# Fitting an antibody to a bacterial toxin's helix and loop

An asparagine sits in a loop just beyond a helix, where both chains of an antibody Fv reach it. It belongs to our target, a bacterial cytotoxic translational repressor from a toxin-antitoxin stability system. Every structure and outcome here is a model's prediction, untested by experiment.

Target: MKWIIETTKKAGKQLNKLPESARLAYFTLAKEMELYGPYRTNWQHYGKLKNSDDCYHCHIVSGKPTYVVCWEIQDKKLKILEVYYVGTHENVPY

Starting antibody: VH: QVQLVQSGAEVKKPGESVKVSCKASGYTFTSYAMHWVRQAPGQGLEWMGWILADNGETQYNEKFKGRVTITADKSTSTAYMELSSLRSEDTAVYYCARHNKTDGYWGQGTTVTVSS VL: DIQMTQSPSSLSASVGDRVTITCKASQNILSNLAWYQQKPGKAPKLLISSASSLQSGVPSRFSGSGSGTDFTLTISSLQPEDFATYFCQQLMGPPLTFGQGTKVEIK

Predicted complex (target, then binder):
Amino acid sequence: MKWIIETTKKAGKQLNKLPESARLAYFTLAKEMELYGPYRTNWQHYGKLKNSDDCYHCHIVSGKPTYVVCWEIQDKKLKILEVYYVGTHENVPY
Amino acid sequence: QVQLVQSGAEVKKPGESVKVSCKASGYTFTSYAMHWVRQAPGQGLEWMGWILADNGETQYNEKFKGRVTITADKSTSTAYMELSSLRSEDTAVYYCARHNKTDGYWGQGTTVTVSS
Amino acid sequence: DIQMTQSPSSLSASVGDRVTITCKASQNILSNLAWYQQKPGKAPKLLISSASSLQSGVPSRFSGSGSGTDFTLTISSLQPEDFATYFCQQLMGPPLTFGQGTKVEIK
């Protein structure tokens, strides 16, 4: 029923370095994805990433810096997704 | 400033199709989902679906069972909603809307009348 | 699907009254709730986003509260221009359902 939110080792380290406001915003996003899945049109700049079939992103904190989360749907039937980036817009992997 | 401008009113017969346009300005069209919502006379609001213009990804309300198709043209910043196999109960005002956690902008509405 | 149950369906109140409209979600939507005002022949106007965030240009007599499943729109001192129908909408997951609406009549 609920989605499983996995985190890469790299993204886990990024989470530990976030300022409190960005970390709280991330956990809100993660809770929404857990409850209702990866399609987060209610978040700013939500979109599917080019050059991917199932990678998505959104902005979680607007400002200087802007913080971004990237995730990949691993298995739609098992409801598994993986967060692979949580960090500033300047350093996004896309 | 954000503006959503829709095409004009339509009169249709049962079994026909209608395609409503929504031209967006005042923001980056590809950065936000465009939603379609309808309102039958004297009734509440009913969400029909959304599109991300960047890649054409859509999601629809299953109530319409494949009768609705939402598309977008990035070059004109215009979204379209097509409803096929029209019935009298499809008589409504159709709205496009850009809404998320913080914002809500609506087109002026397009009245579609389906009568025999 | 997440059902949104709005109450009351209509109400009459005097200028200056405090008005409370409630919206209940059938499932946890966190704070993913919007409140709209709609006047006859017009598109809905967003009043409150994220359950409690007042939109720019909306009078401070409007406020929203709640999270999870139970949400409230309050008008602290009703004005003549507040005659309208009010809707809630959940934005947690598709279909992005609306409440049935509350018609506010000023007497």

Numbering runs sequentially along each chain. That asparagine is target Asn42, and the helix contributes Lys31, Glu32, Leu35 and Tyr36. Each variant is built on and compared with the working design, the best so far.

## Around target Thr41 and the helix

What does heavy-chain A33V/light-chain N32Q do?

Prediction: The variant ranks far worse. Heavy-chain Ala33 rests against target Thr41, while light-chain Asn32 hydrogen-bonds to target Glu32 and Asn42. Both swaps add bulk and may crowd these contacts, but the model finds no reliable binding arrangement to inspect.

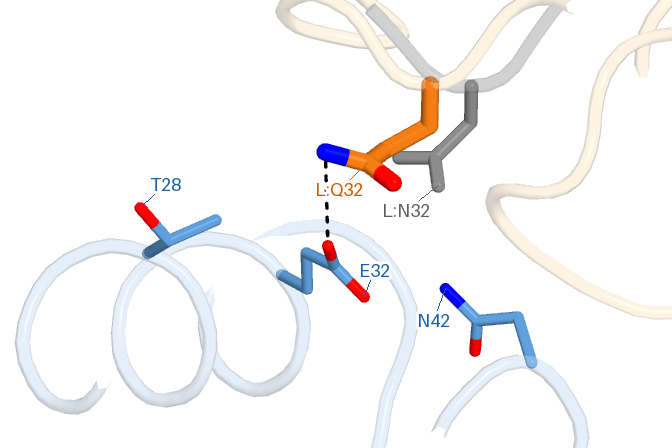
Light-chain N32Q, with the old side chain gray, the new one orange, and target Thr28, Glu32 and Asn42 blue. Throughout, dashed lines are the polar contacts of just the one model drawn; the discussion ignores those that don't recur across predictions.

How does heavy-chain S31V/light-chain L30F fare?

Prediction: It ranks about the same. Valine sits against target His45, which serine only grazed, and phenylalanine keeps leucine's contact with target Lys31 while reaching Glu32. The extra contact brings no clear benefit, and neither swap is kept.

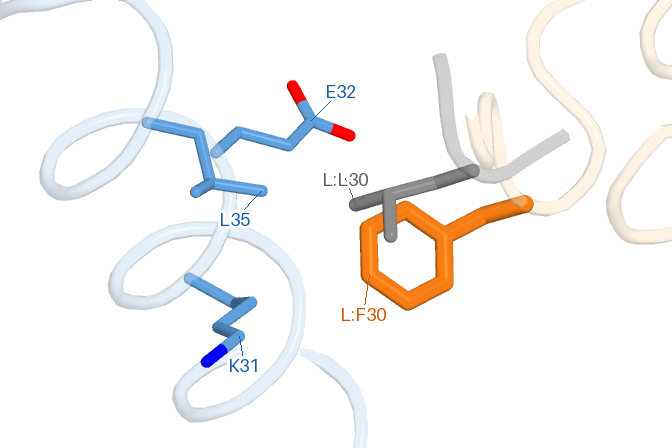
Light-chain L30F beside target Lys31, Glu32 and Leu35.

What about heavy-chain A33T/K101Y?

Prediction: Predicted binding is much weaker. Heavy-chain Lys101 forms a salt bridge with target Glu32, lies against Asn42 and Trp43, and shares a backbone hydrogen bond with Asn42. Tyrosine removes the charge, while threonine adds a branch beside target Thr41. Either could explain why the antibody's placement becomes uncertain.

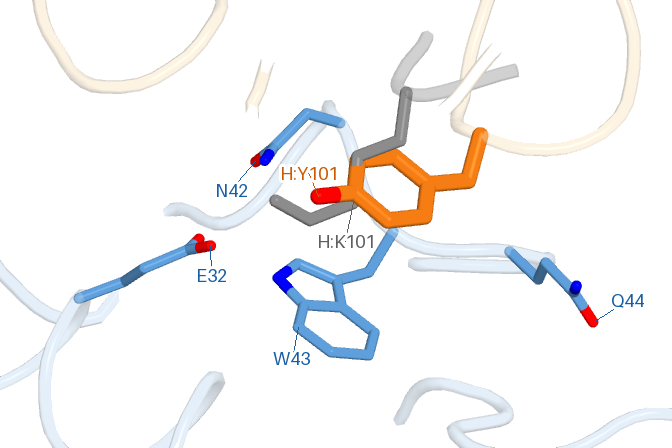
Heavy-chain K101Y with target Glu32, Asn42, Trp43 and Gln44.

What follows from light-chain Q27M/M92F?

Prediction: This pair ranks much worse. Light-chain Gln27 hydrogen-bonds to target Tyr36. Light-chain Met92 nestles against target Glu32, Leu35 and Tyr36, with a backbone hydrogen bond to Arg40. No dependable complex emerges, perhaps because glutamine's polar group is gone or a rigid ring cannot follow methionine's flexible path.

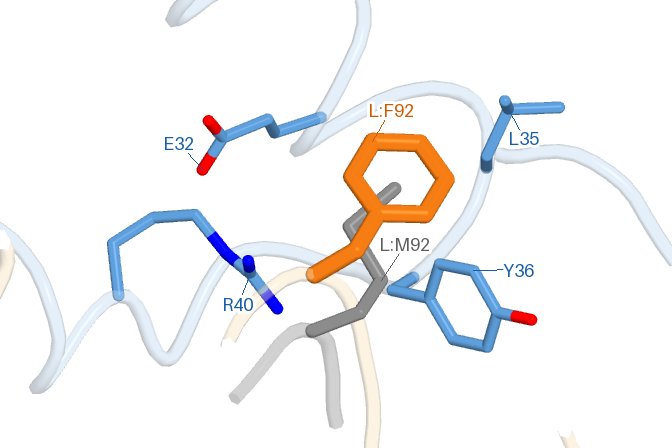
Light-chain M92F among target Glu32, Leu35, Tyr36 and Arg40.

## The first and second heavy-chain loops

Where does heavy-chain S31F/A33L land?

Prediction: It ranks far worse. The original serine skims target His45 and Tyr46, and the alanine meets Thr41. With both enlarged, the model cannot settle the antibody. Valine, threonine and leucine at heavy-chain position 33 all accompany large losses, suggesting limited room, though none is tested alone.

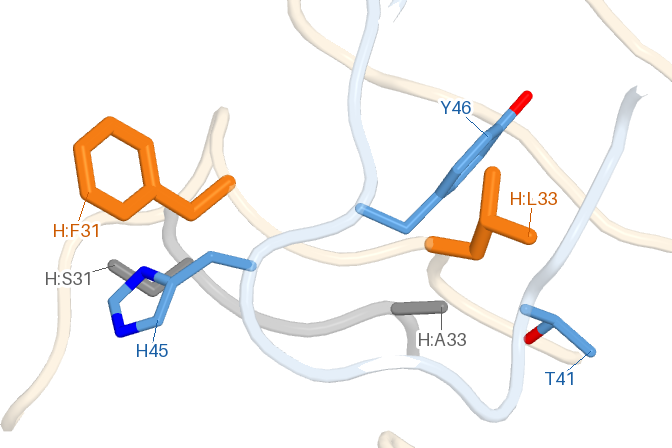
Heavy-chain S31F/A33L near target Thr41, His45 and Tyr46.

And heavy-chain L52F/E57G?

Prediction: Much weaker binding is expected. Heavy-chain Leu52 leans on target Tyr46, while heavy-chain Glu57 brushes target Tyr39, Tyr46, Lys48 and Tyr56. The ring may fit poorly, or glycine may loosen the antibody loop; the new geometry is too uncertain to tell.

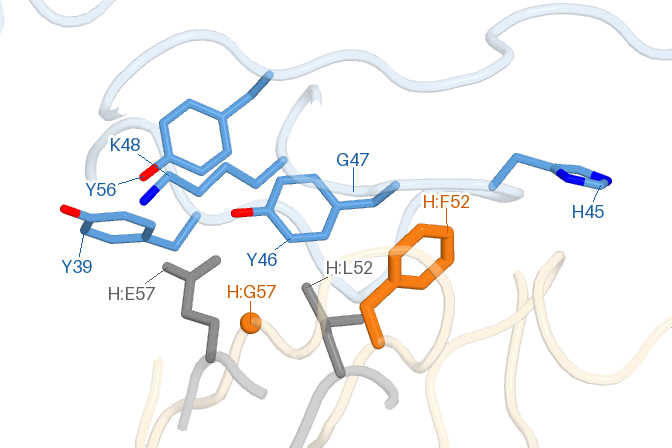
Heavy-chain L52F/E57G with target residues including Tyr46, Lys48 and Tyr56.

## Where both chains meet target Glu32 and Asn42

What happens with heavy-chain K101Q/light-chain N32R?

Prediction: The ranking is far worse. Both original residues engage target Glu32 and Asn42. The swaps move a positive charge from the heavy chain to the light chain and leave no convincing complex, suggesting that merely having a charge nearby is insufficient.

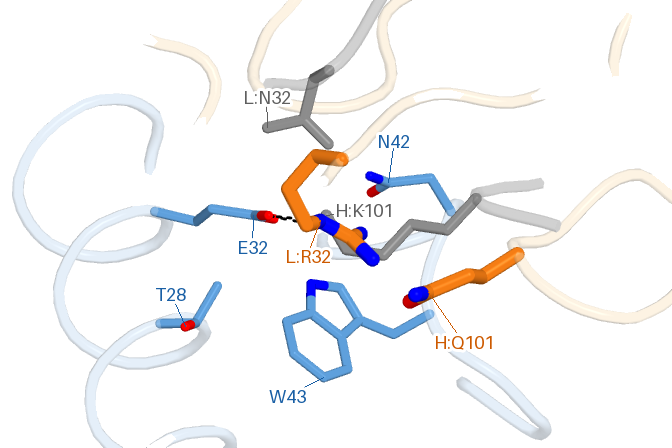
Heavy-chain K101Q/light-chain N32R around target Thr28, Glu32, Asn42 and Trp43.

How does heavy-chain H99S/K101E compare?

Prediction: Modelled binding is far weaker. The histidine only grazes target Thr41, whereas the lysine pairs with target Glu32. Glutamate would put like charges together, so repulsion is plausible, although the variant's contacts cannot be established.

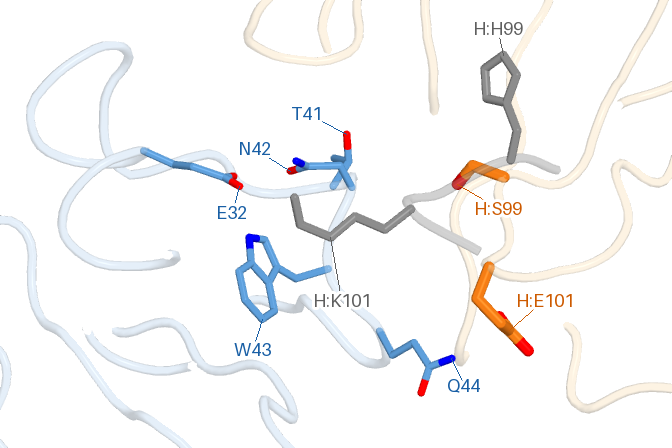
Heavy-chain H99S/K101E overlaid on the earlier pose, with target Glu32, Thr41, Asn42, Trp43 and Gln44.

What comes of heavy-chain W50M/light-chain M92E?

Prediction: This variant ranks much worse. It gives up tryptophan's broad surface against target Thr41 and introduces an acid where methionine met target Glu32, Leu35 and Tyr36. Lost packing or an unwelcome charge could each explain the lack of a trustworthy fit.

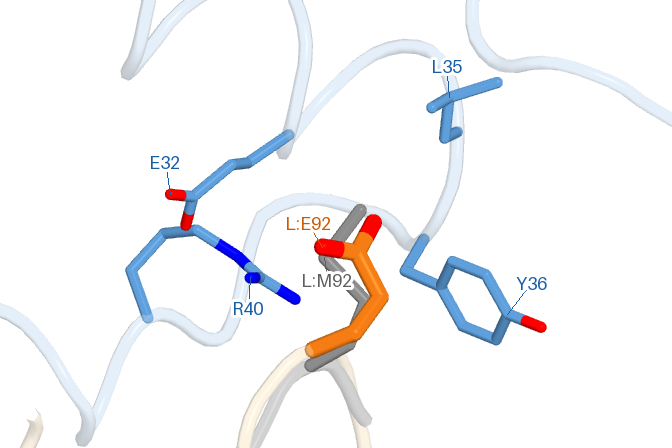
Light-chain M92E overlaid on the earlier pose, with target Glu32, Leu35, Tyr36 and Arg40.

What does heavy-chain N100I/light-chain L91I do?

Prediction: It ranks better and becomes the working design. Heavy-chain Ile100 keeps the contact with target Asn42 and extends to Gln44. Light-chain Ile91 fits against target Asn42 and makes a backbone hydrogen bond to it, where leucine hardly reached. Isoleucine branches close to the backbone and may steady these loops, though the swaps' contributions cannot be separated.

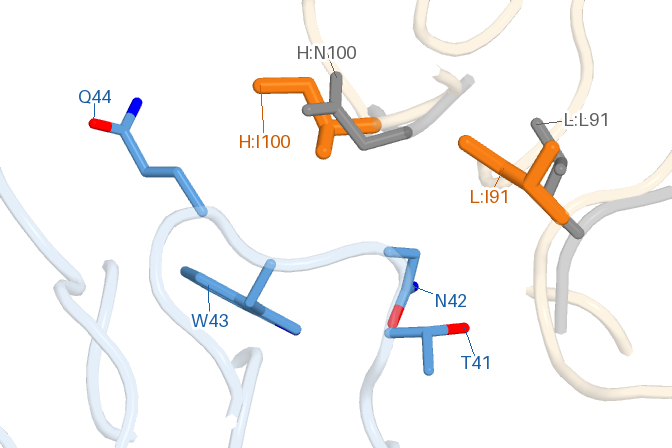
Heavy-chain N100I/light-chain L91I around target Thr41, Asn42, Trp43 and Gln44.

## Along the target loop, from Asn42 to Lys50

How about heavy-chain L52Q/D54S?

Prediction: Predicted binding is essentially unchanged. Glutamine trades leucine's packing against target Tyr46 for a hydrogen bond to its backbone and contact with Gly47, apparently an even exchange. Neither aspartate nor serine at heavy-chain position 54 holds a steady contact here. The working design stays.

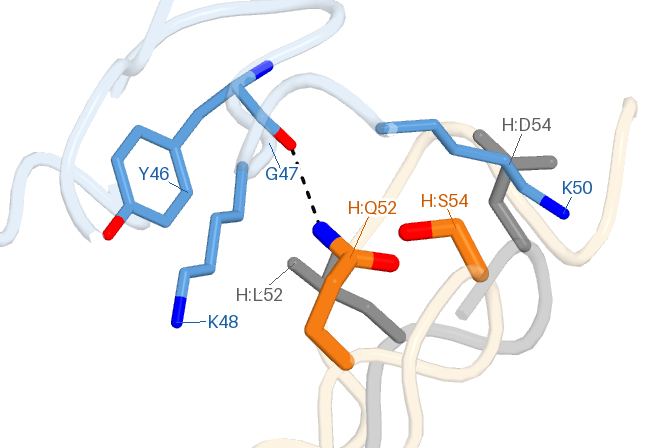
Heavy-chain L52Q/D54S beside target Tyr46, Gly47, Lys48 and Lys50.

What is the effect of heavy-chain K101L/light-chain N28T?

Prediction: The pair ranks far worse. Leucine preserves the backbone bond to target Asn42 and the packing against Asn42 and Trp43, but loses the salt bridge to Glu32. Light-chain position 28 skims target Leu35 either way, making the missing charge pair the likelier cause.

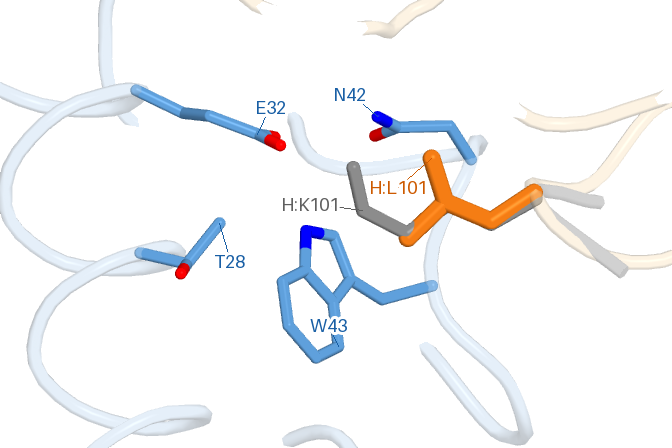
Heavy-chain K101L with target Thr28, Glu32, Asn42 and Trp43.

Where does heavy-chain S31Y/N55S land?

Prediction: Predicted binding is stronger, and both swaps carry forward. In the preceding design, heavy-chain Ser31 touches and hydrogen-bonds to target His45; tyrosine keeps only the packing. Heavy-chain Ser55 settles against target Lys48, which asparagine merely brushed, and light-chain Asn28 closes on target Leu35. Better packing may outweigh the lost bond.

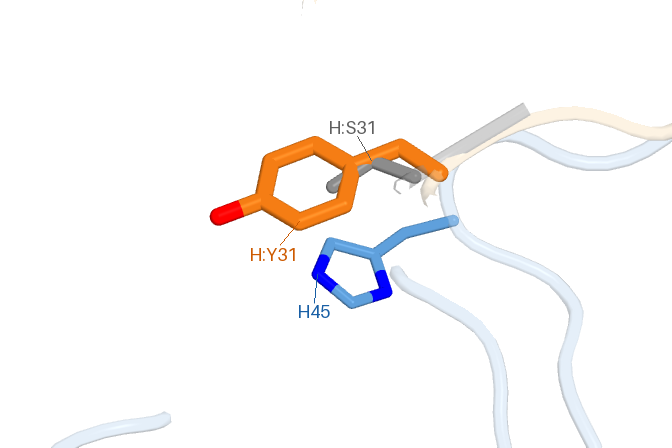
Heavy-chain S31Y beside target His45.

What happens with heavy-chain I100R/K101R?

Prediction: It ranks much worse. Heavy-chain Arg100 loses isoleucine's close contact with target Asn42. Heavy-chain Arg101 holds on to target Asn42 and Trp43 but, despite its charge, loses the Glu32 salt bridge, suggesting that lysine's shape matters too. A new bridge from heavy-chain Asp54 to target Lys50 does not compensate.

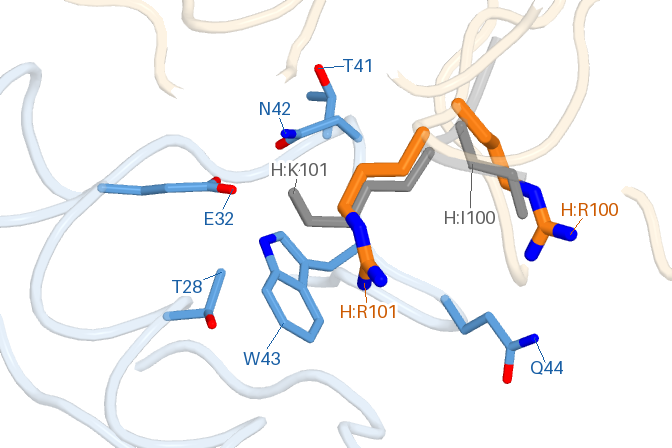
Heavy-chain I100R/K101R with target residues including Glu32, Asn42, Trp43 and Gln44.

How does heavy-chain Y31H/H99V fare?

Prediction: This variant ranks better and becomes the working design. Heavy-chain His31 retains ring packing against target His45 and adds a hydrogen bond. Heavy-chain Val99, like the histidine it replaces, only grazes target Thr41 and Asn42. The new bond is a plausible explanation, but valine could contribute by shaping its loop.

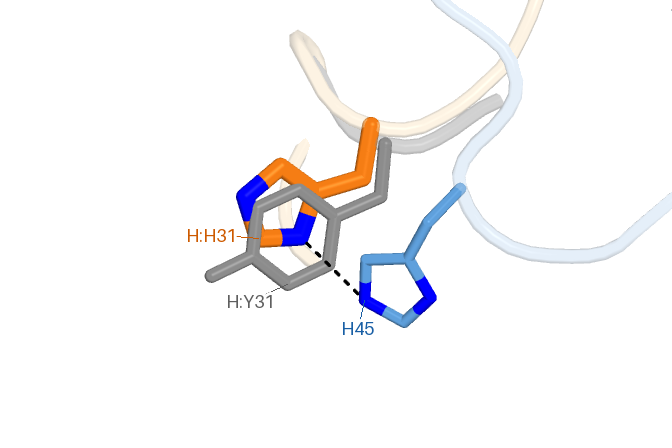
Heavy-chain Y31H beside target His45.

## Target Tyr56 and the helix face

What about heavy-chain E57I/light-chain M92W?

Prediction: Computed binding is far weaker. In the working design, heavy-chain Glu57 touches and hydrogen-bonds to target Tyr56, a bond isoleucine's side chain cannot make. Tryptophan may also overfill methionine's place against target Glu32, Leu35 and Tyr36. Without a reliable structure, the cause stays open.

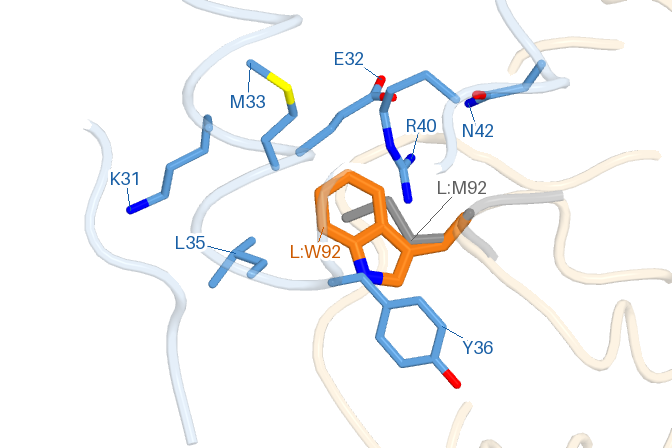
Light-chain M92W overlaid on the earlier pose, with target residues including Glu32, Leu35, Tyr36 and Arg40.

## The whole interface

The best design combines heavy-chain S31H/N55S/H99V/N100I with light-chain L91I. It ranks far better than the start, and its interface is confidently modelled.

Final antibody: VH: QVQLVQSGAEVKKPGESVKVSCKASGYTFTHYAMHWVRQAPGQGLEWMGWILADSGETQYNEKFKGRVTITADKSTSTAYMELSSLRSEDTAVYYCARVIKTDGYWGQGTTVTVSS VL: DIQMTQSPSSLSASVGDRVTITCKASQNILSNLAWYQQKPGKAPKLLISSASSLQSGVPSRFSGSGSGTDFTLTISSLQPEDFATYFCQQIMGPPLTFGQGTKVEIK

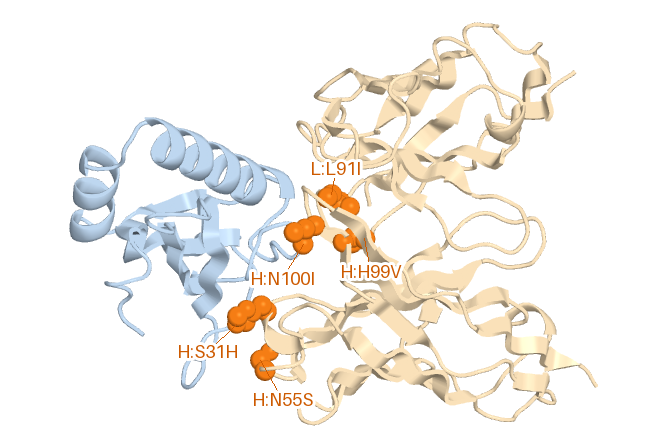
The final complex, with the target pale blue, the antibody pale orange and side chains that differ from the start as orange spheres.

## What this target wants

At the center, the predictions favor heavy-chain Lys101 pairing with target Glu32, and light-chain Asn32 hydrogen-bonding to target Glu32 and Asn42. Branched, nonpolar heavy-chain Ile100 and light-chain Ile91 close around target Asn42. Flexible light-chain Met92 covers the helix, while small heavy-chain Ala33 and broad Trp50 meet target Thr41.

Farther out, they favor polar heavy-chain partners: His31 for target His45, compact Ser55 for target Lys48, and Glu57 for target Tyr56. The final model also pairs heavy-chain Tyr32 with target Gln44, and heavy-chain Asp54 with target Lys50. Beside target Tyr46, heavy-chain position 52 appears to accept leucine or glutamine.

Because the swaps come in pairs, these individual preferences remain inferences. The predictions argue most consistently against replacing heavy-chain Lys101, even with arginine, against enlarging heavy-chain Ala33, and against putting an aromatic ring or an acid in place of light-chain Met92.